# Tuning a nanobody against an iron chaperone

The target is an iron chaperone from Cystobacterineae, possibly just one domain of it.

Target sequence: MATKTREPKPIDAYMASLTDPAAKKTLGALRMQLRKLLPGATETISYRMPTFKVDGNAVAGFAFFKTHCGYYPFSGGVVPVLKAELDGYTTSKSGITFLPDEPLPAKLVKKLVQARLAEIATRAKKPAVAKKKALPTRRVTDAAVKRGHRT

Starting nanobody, numbered sequentially along the chain: QVQLVESGGGLVQAGGSLRLSCAASGRTDSIARTGWFRQAPGKERESVAAISWRLGTTHYADSVKGRFTISRDNSKNTVYLQMNSLKPEDTAVYYCAARKPGTGLGESAYQYWGQGTQVTVSS

Predicted starting complex, target first:
Amino acid sequence: MATKTREPKPIDAYMASLTDPAAKKTLGALRMQLRKLLPGATETISYRMPTFKVDGNAVAGFAFFKTHCGYYPFSGGVVPVLKAELDGYTTSKSGITFLPDEPLPAKLVKKLVQARLAEIATRAKKPAVAKKKALPTRRVTDAAVKRGHRT
Amino acid sequence: QVQLVESGGGLVQAGGSLRLSCAASGRTDSIARTGWFRQAPGKERESVAAISWRLGTTHYADSVKGRFTISRDNSKNTVYLQMNSLKPEDTAVYYCAARKPGTGLGESAYQYWGQGTQVTVSS
């Protein structure tokens, strides 16, 4: 197989730009763990941060800021589901803050990835149950979807 | 649970040295950070030094920088505080504490505490 051996360059450039030794080591290890958890994922930059995508869905991303690292599951539903496991961390609906010298535990990263994948799988099945009295007033028409299927 | 046992306290002349040890037992795989705190008579307990469990990154209070060194031996689940150039104002009960994974750095973030060891520095 004579394909080039180079990995996707956007995350490589991001990783090379890190000067904080703890952040570089911690986020480098996180990148390798995500590769193992998400074989075949596309490694790219989204929202100015390293992002792992599976079938066009963002599953996990991370970044270093001046004094902390962030992990982002690209969903408002993942952090609330894992609230007990995230006790002690600074969190928002969209992400988890952690110290550059304290990597997220490997078991926690696995749970975060699995929760996001389960969410994606559930949305792909488009469940019709557990609906509240919603008033869907601005639905995208199926005409745009049908044109996408013209091939 | 984690249990922490300090040792190495005592009486020492100003300018002298002591080495404190903190041995951890139990579920030590849940520890992310270990630190030393001290409480002098009539004062609030304060952070002295901390070390991250996995990377070994150290942090010190300004009042002890250059004089105290925190280190770890993960094969013994033990953290040390080497205290050199001791001053009377270093007199306190010294506590070892350990924190589970999280982002808190102050004493309220630490879940596991030793019983404390007295350090007395005479002039």

All structures were computed rather than measured, and the effect of each mutation was inferred from how a prediction model rated the interface.

## 1. Pro101Leu, Gly102Ala and Leu105Gly

The reading on these mutations was a large loss in predicted affinity. In the binder's CDR3, Pro101 had rested against target Tyr89 and Pro105, and Leu105 against target Leu99, while Gly102 only grazed the surface. The variant could not be placed reliably, perhaps because it both reshaped the loop and removed a hydrophobic contact. The starting design stayed.

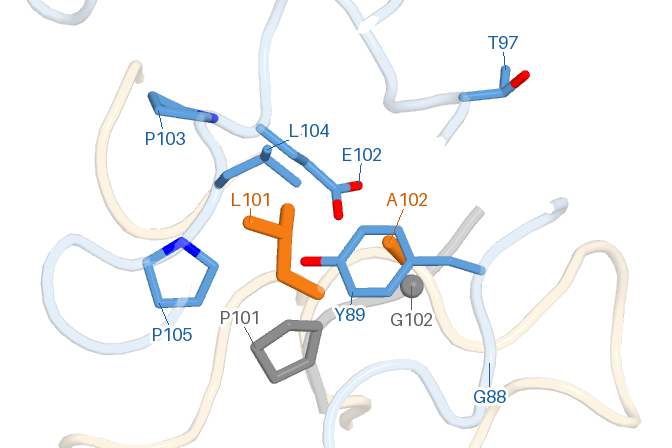
Pro101Leu and Gly102Ala on the earlier pose near target Tyr89 and Pro105, with old side chains gray, new ones orange and target residues blue. Throughout, dashed lines are the polar contacts of just the one model drawn; only those that persist from model to model count as bonds in the text.

## 2. Thr57Ile, Gly102Ser and Thr103Ile

With these installed, the nanobody was predicted to be an inferior binder, and they were dropped. Ile57 in CDR2 kept the contact with target Asp101, and Ser102 hardly engaged. Thr103 had hydrogen-bonded to target Gly88 and Thr90. Ile103 lay against target Thr97, Phe98 and Leu99 without those bonds, which may have been a poor trade.

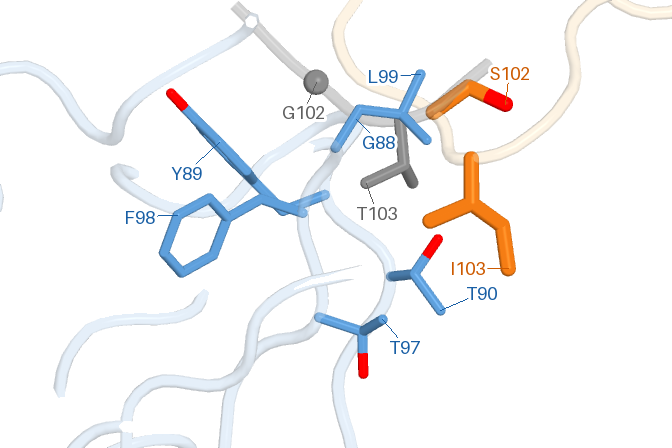
Thr103Ile and Gly102Ser near target Gly88, Thr90 and Phe98.

## 3. Thr57Asn and Arg99Trp

This pair was expected to lower affinity sharply and was discarded. Binder Thr57 had touched target Asp101, and CDR3's Arg99 had formed a salt bridge with target Glu102. Tryptophan is bulky and uncharged, which may explain why no dependable pose emerged.

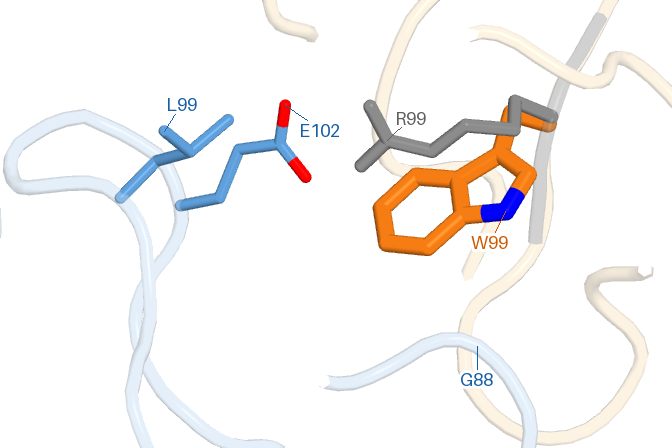
Arg99Trp on the earlier pose near target Glu102.

## 4. Arg99Lys and Thr103Leu

When these were made, predicted binding went up, and the variant became the best design so far. Lys99 preserved the salt bridge to target Glu102. Leu103 gave up threonine's hydrogen bonds but spread across target His68, Thr90, Thr97, Phe98 and Leu99. Leucine may fit this patch better than isoleucine, which branches nearer the backbone, though neither was tested alone. Binder Ala32, Arg54 and Leu55 also gained contacts.

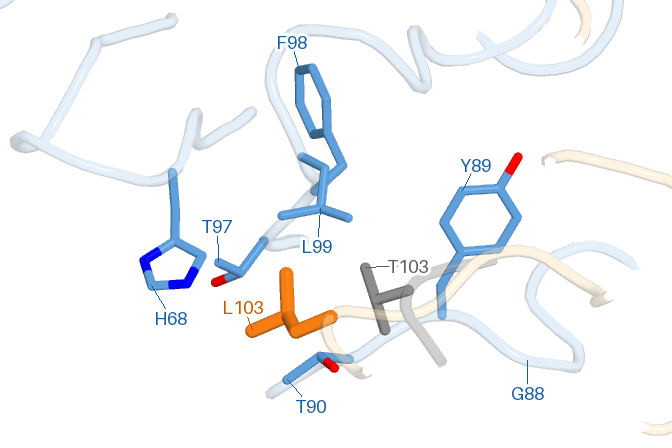
Thr103Leu against target His68, Thr90, Thr97, Phe98 and Leu99.

## 5. Arg33Ser and Leu103Gln

Here the prediction was a steep loss in affinity, so neither mutation was kept. Arg33, in CDR1, had made salt bridges with target Asp101 and Glu102. Serine removed that charge, while glutamine put a polar amide where leucine had fitted. Either could account for the lack of a credible complex.

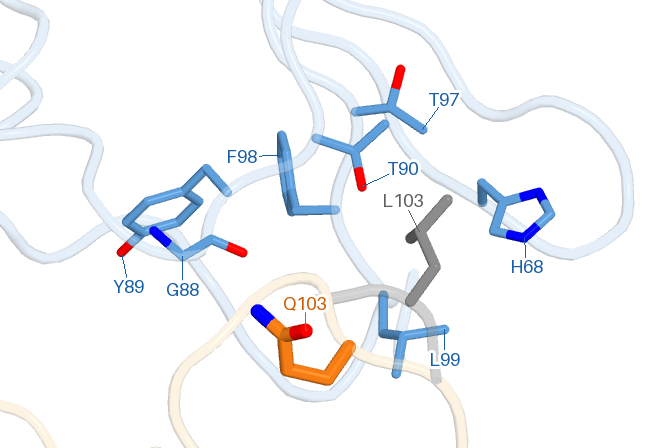
Leu103Gln on the earlier pose near target Thr97, Phe98 and Leu99.

## 6. Arg33Lys and Gly102Asp

Carrying these, the nanobody was modelled as a weaker binder and set aside. Lys33 retained both salt bridges. At binder position 102, a backbone hydrogen bond to target Glu102 gave way to one with Gly88. The contacts did not explain the loss, although an added negative charge may be unwelcome near this acidic surface.

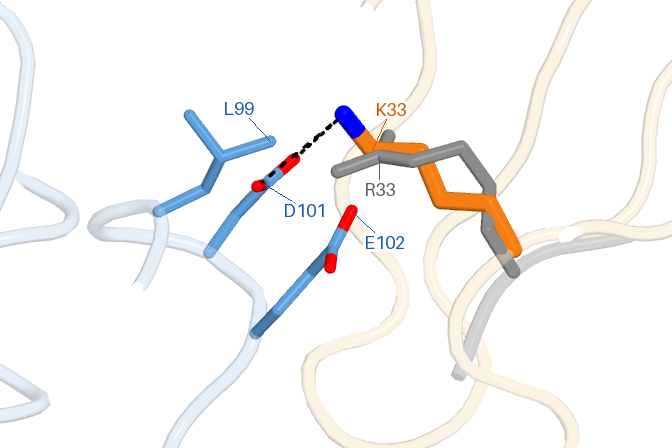
Arg33Lys beside target Asp101 and Glu102.

## 7. Arg54Phe, Lys100Arg and Leu103His

These mutations were expected to reduce affinity and were not retained. The pose shifted. Arg54 had lain against target Pro103 and Pro105, whereas Phe54 met Lys25, Thr26 and Pro103. Arg100 lacked lysine's salt bridge to target Asp87, and His103 left leucine's patch for target Asp87 and Gly88. Losing both CDR3 anchors plausibly outweighed the new contacts.

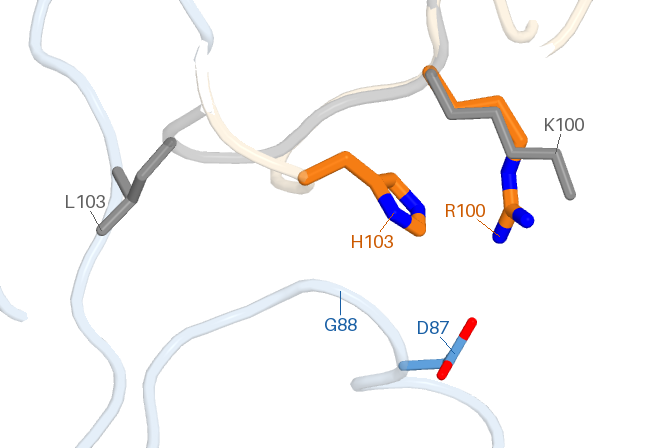
Leu103His and Lys100Arg near target Asp87 and Gly88, with the old binder laid onto the new pose.

## 8. Ala32Gly and Gly102Asn

With this pair, computed binding fell steeply, and the best design so far stood. Binder Ala32 had touched target Glu102, and the backbone of Gly102 had hydrogen-bonded to it. The variant had no trustworthy pose, and those modest contacts did little to explain why.

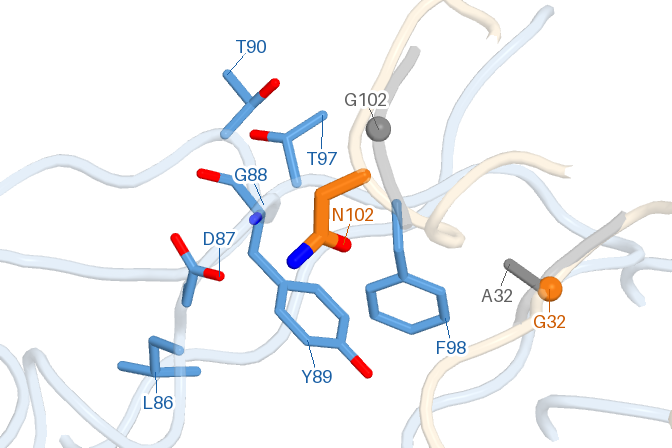
Gly102Asn and Ala32Gly on the earlier pose, with target Asp87, Gly88 and Tyr89.

## 9. Leu55Tyr, His59Tyr and Pro101Asn

These were predicted to cost a great deal of affinity and were rejected. The binder took a different pose. Leu55 had nestled among target Ala22, Lys25, Asp101 and Pro103, but Tyr55 hydrogen-bonded to Asp20 and touched Pro100 and Asp101. Position 59 moved from the fringe of target Asp101 to Gly88 and Tyr89, while Asn101 lost proline's contact with Tyr89. The original fit had apparently been disrupted.

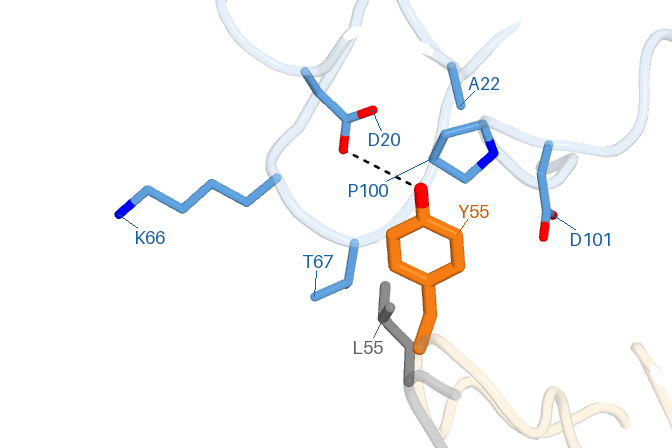
Leu55Tyr near target Asp20, Pro100 and Asp101, with the old binder laid onto the new pose.

## 10. Arg33Leu and Leu105Glu

With these in place, the nanobody was predicted to be a far poorer binder, and both were abandoned. No reliable pose was found. Leu33 could not replace arginine's salt bridges, and Glu105 put a charge where leucine had met target Leu99, so both looked chemically mismatched.

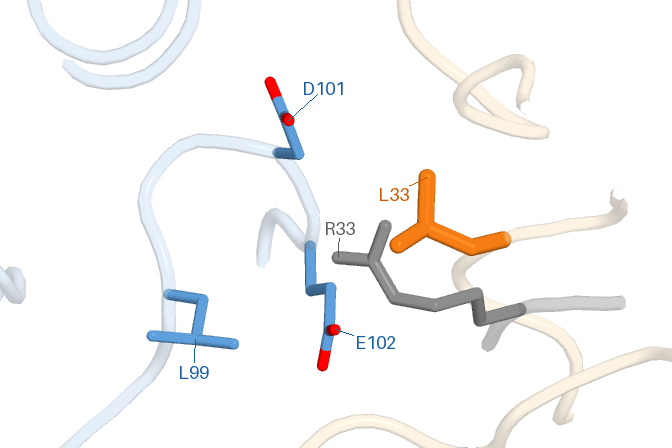
Arg33Leu with target Leu99, Asp101 and Glu102.

## 11. Leu55Gly and Thr57Tyr

This CDR2 pair was expected to weaken binding greatly and was not carried forward. Glycine removed the side chain that had reached target Ala22, Lys25, Asp101 and Pro103, and tyrosine added bulk beside Asp101. Without a convincing pose, the cause remained unclear.

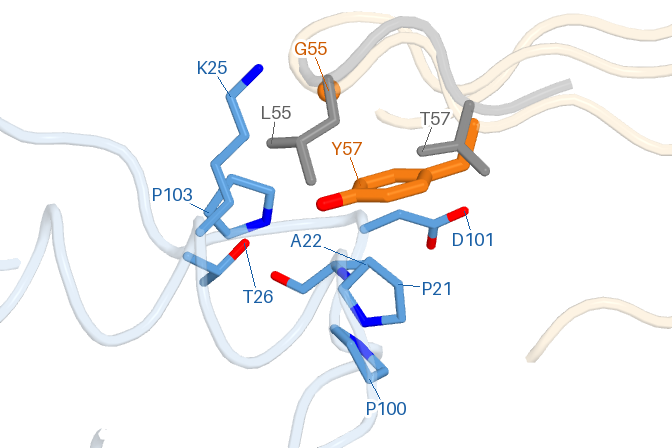
Thr57Tyr and Leu55Gly on the earlier pose near target Ala22, Lys25 and Asp101.

## 12. Ser52Arg and Arg54Met

Making these sent predicted binding far down, so they were dropped. In CDR2, Ser52 had hydrogen-bonded to the backbone of target Asp101, and Arg54 had leaned on target Pro103 and Pro105. The complex could not be modelled confidently, possibly because arginine was too large for serine's place.

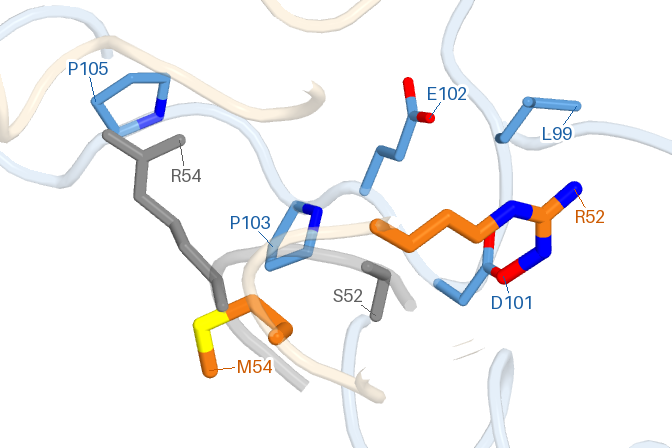
Ser52Arg and Arg54Met near target Asp101, Pro103 and Pro105.

## 13. Arg54Ile and Leu103Glu

The expected outcome was a large loss in affinity, and neither was kept. Ile54 held target Pro103 but lost Pro105. Glu103 hydrogen-bonded to target Thr90 and touched Thr97, but left His68, Phe98 and Leu99, suggesting that a carboxylate suited this patch poorly. Binder Ser52 also lost its hydrogen bond.

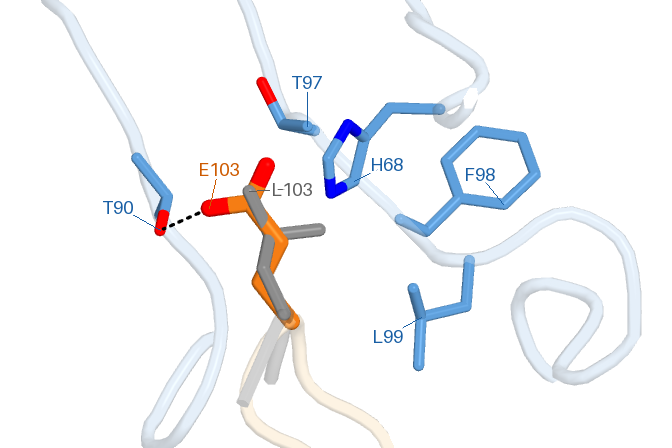
Leu103Glu near target Thr90, Thr97 and Phe98.

## 14. Thr34Ile and Gly102Ser

With these installed, the nanobody was predicted to be a superior binder and became the best design so far. CDR1 position 34 made no steady target contact before or after. Ser102 traded glycine's backbone bond with target Glu102 for one with Gly88, against which binder Lys100 and Pro101 now also settled. However, Asp102 had made that same bond in variant 6, and Ser102 had appeared in variant 2, so neither bond nor serine guaranteed a gain.

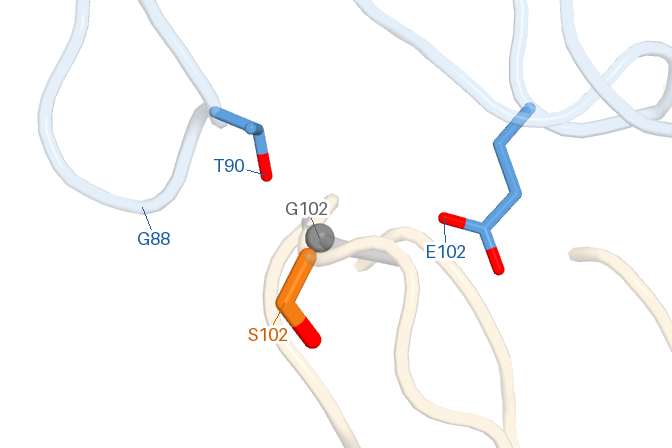
Gly102Ser near target Gly88, Thr90 and Glu102.

## 15. Arg54Tyr, Leu55Gly and Thr57Tyr

These mutations were expected to raise affinity and gave a new best design so far. Tyr57 took over Leu55's contacts with target Ala22, Lys25, Asp101 and Pro103, adding hydrogen bonds to the Ala22 backbone and to Thr26. Gly55 presumably made room for the ring. Tyr54 kept target Pro105, while binder Ser52 let go of Asp101.

The same changes at 55 and 57 had fared badly in variant 11. Their effect therefore seemed to depend on Tyr54, Ile34, Ser102 or some combination.

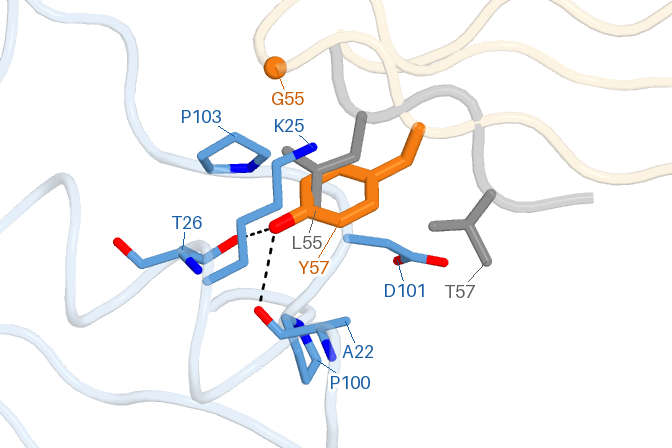
Thr57Tyr and Leu55Gly among target Ala22, Lys25, Thr26 and Asp101.

## 16. Tyr54Arg and Tyr57Ile

When these were made, modelled binding dropped sharply, and both tyrosines stayed. Arg54 regained target Pro103, and binder Ser52 and Gly55 picked up hydrogen bonds. Ile57, however, reached only target Ala22 and Asp101. Losing tyrosine's ring and hydrogen bonds was the likelier cause, though it was not isolated.

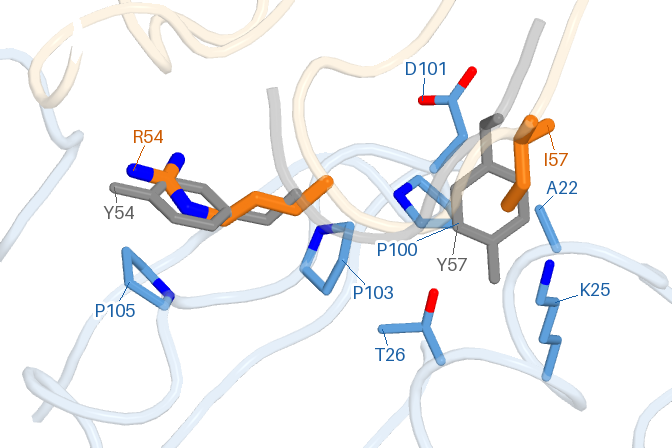
Tyr57Ile and Tyr54Arg near target Ala22, Thr26, Asp101 and Pro105.

## 17. Arg27His and Lys99His

The predicted result was much lower affinity, and the pair was discarded. Arg27 in CDR1 had no steady target contact, whereas Lys99 had paired with target Glu102. Histidine is shorter and mostly neutral, so a lost salt bridge may explain the absence of a reliable pose.

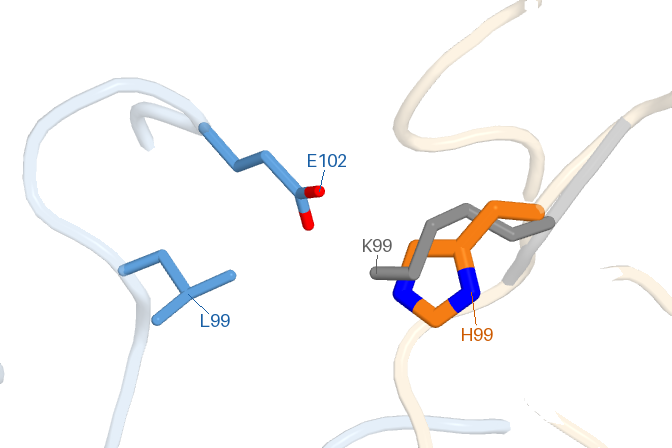
Lys99His on the earlier pose near target Leu99 and Glu102.

## What this target wants from a binder

Variant 15 was the best overall, with a confidently modelled interface and far better predicted binding than the start. It carried Thr34Ile, Arg54Tyr, Leu55Gly, Thr57Tyr, Arg99Lys, Gly102Ser and Thr103Leu.

Final sequence: QVQLVESGGGLVQAGGSLRLSCAASGRTDSIARIGWFRQAPGKERESVAAISWYGGYTHYADSVKGRFTISRDNSKNTVYLQMNSLKPEDTAVYYCAAKKPSLGLGESAYQYWGQGTQVTVSS

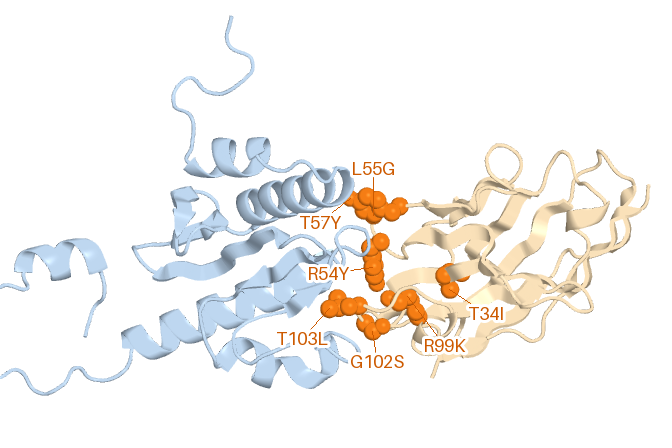
The final complex, with the target pale blue, the binder pale orange and side chains differing from the start as orange spheres.

Because mutations always came in groups, individual preferences remain inferences. The predictions favored positive binder residues facing the target's acids: Arg33 for Asp101 and Glu102, Lys99 for Glu102, and Lys100 for Asp87. Binder His59 added a hydrogen bond to Asp101.

In CDR3, they favored leucine at 103 against target Thr90 and Thr97 to Leu99, Leu105 against Leu99, and Pro101 with a small residue at 102 beside Gly88. In CDR2, they favored Tyr57 reaching the target's helical Ala22, Lys25 and Thr26, accompanied by Gly55 and by Tyr54 against target Pro105.

The predictions argued against removing the positive charge at binder position 33 or 99, replacing Leu103 with glutamine, histidine or glutamate, enlarging Ser52, and placing acids at 102 or 105.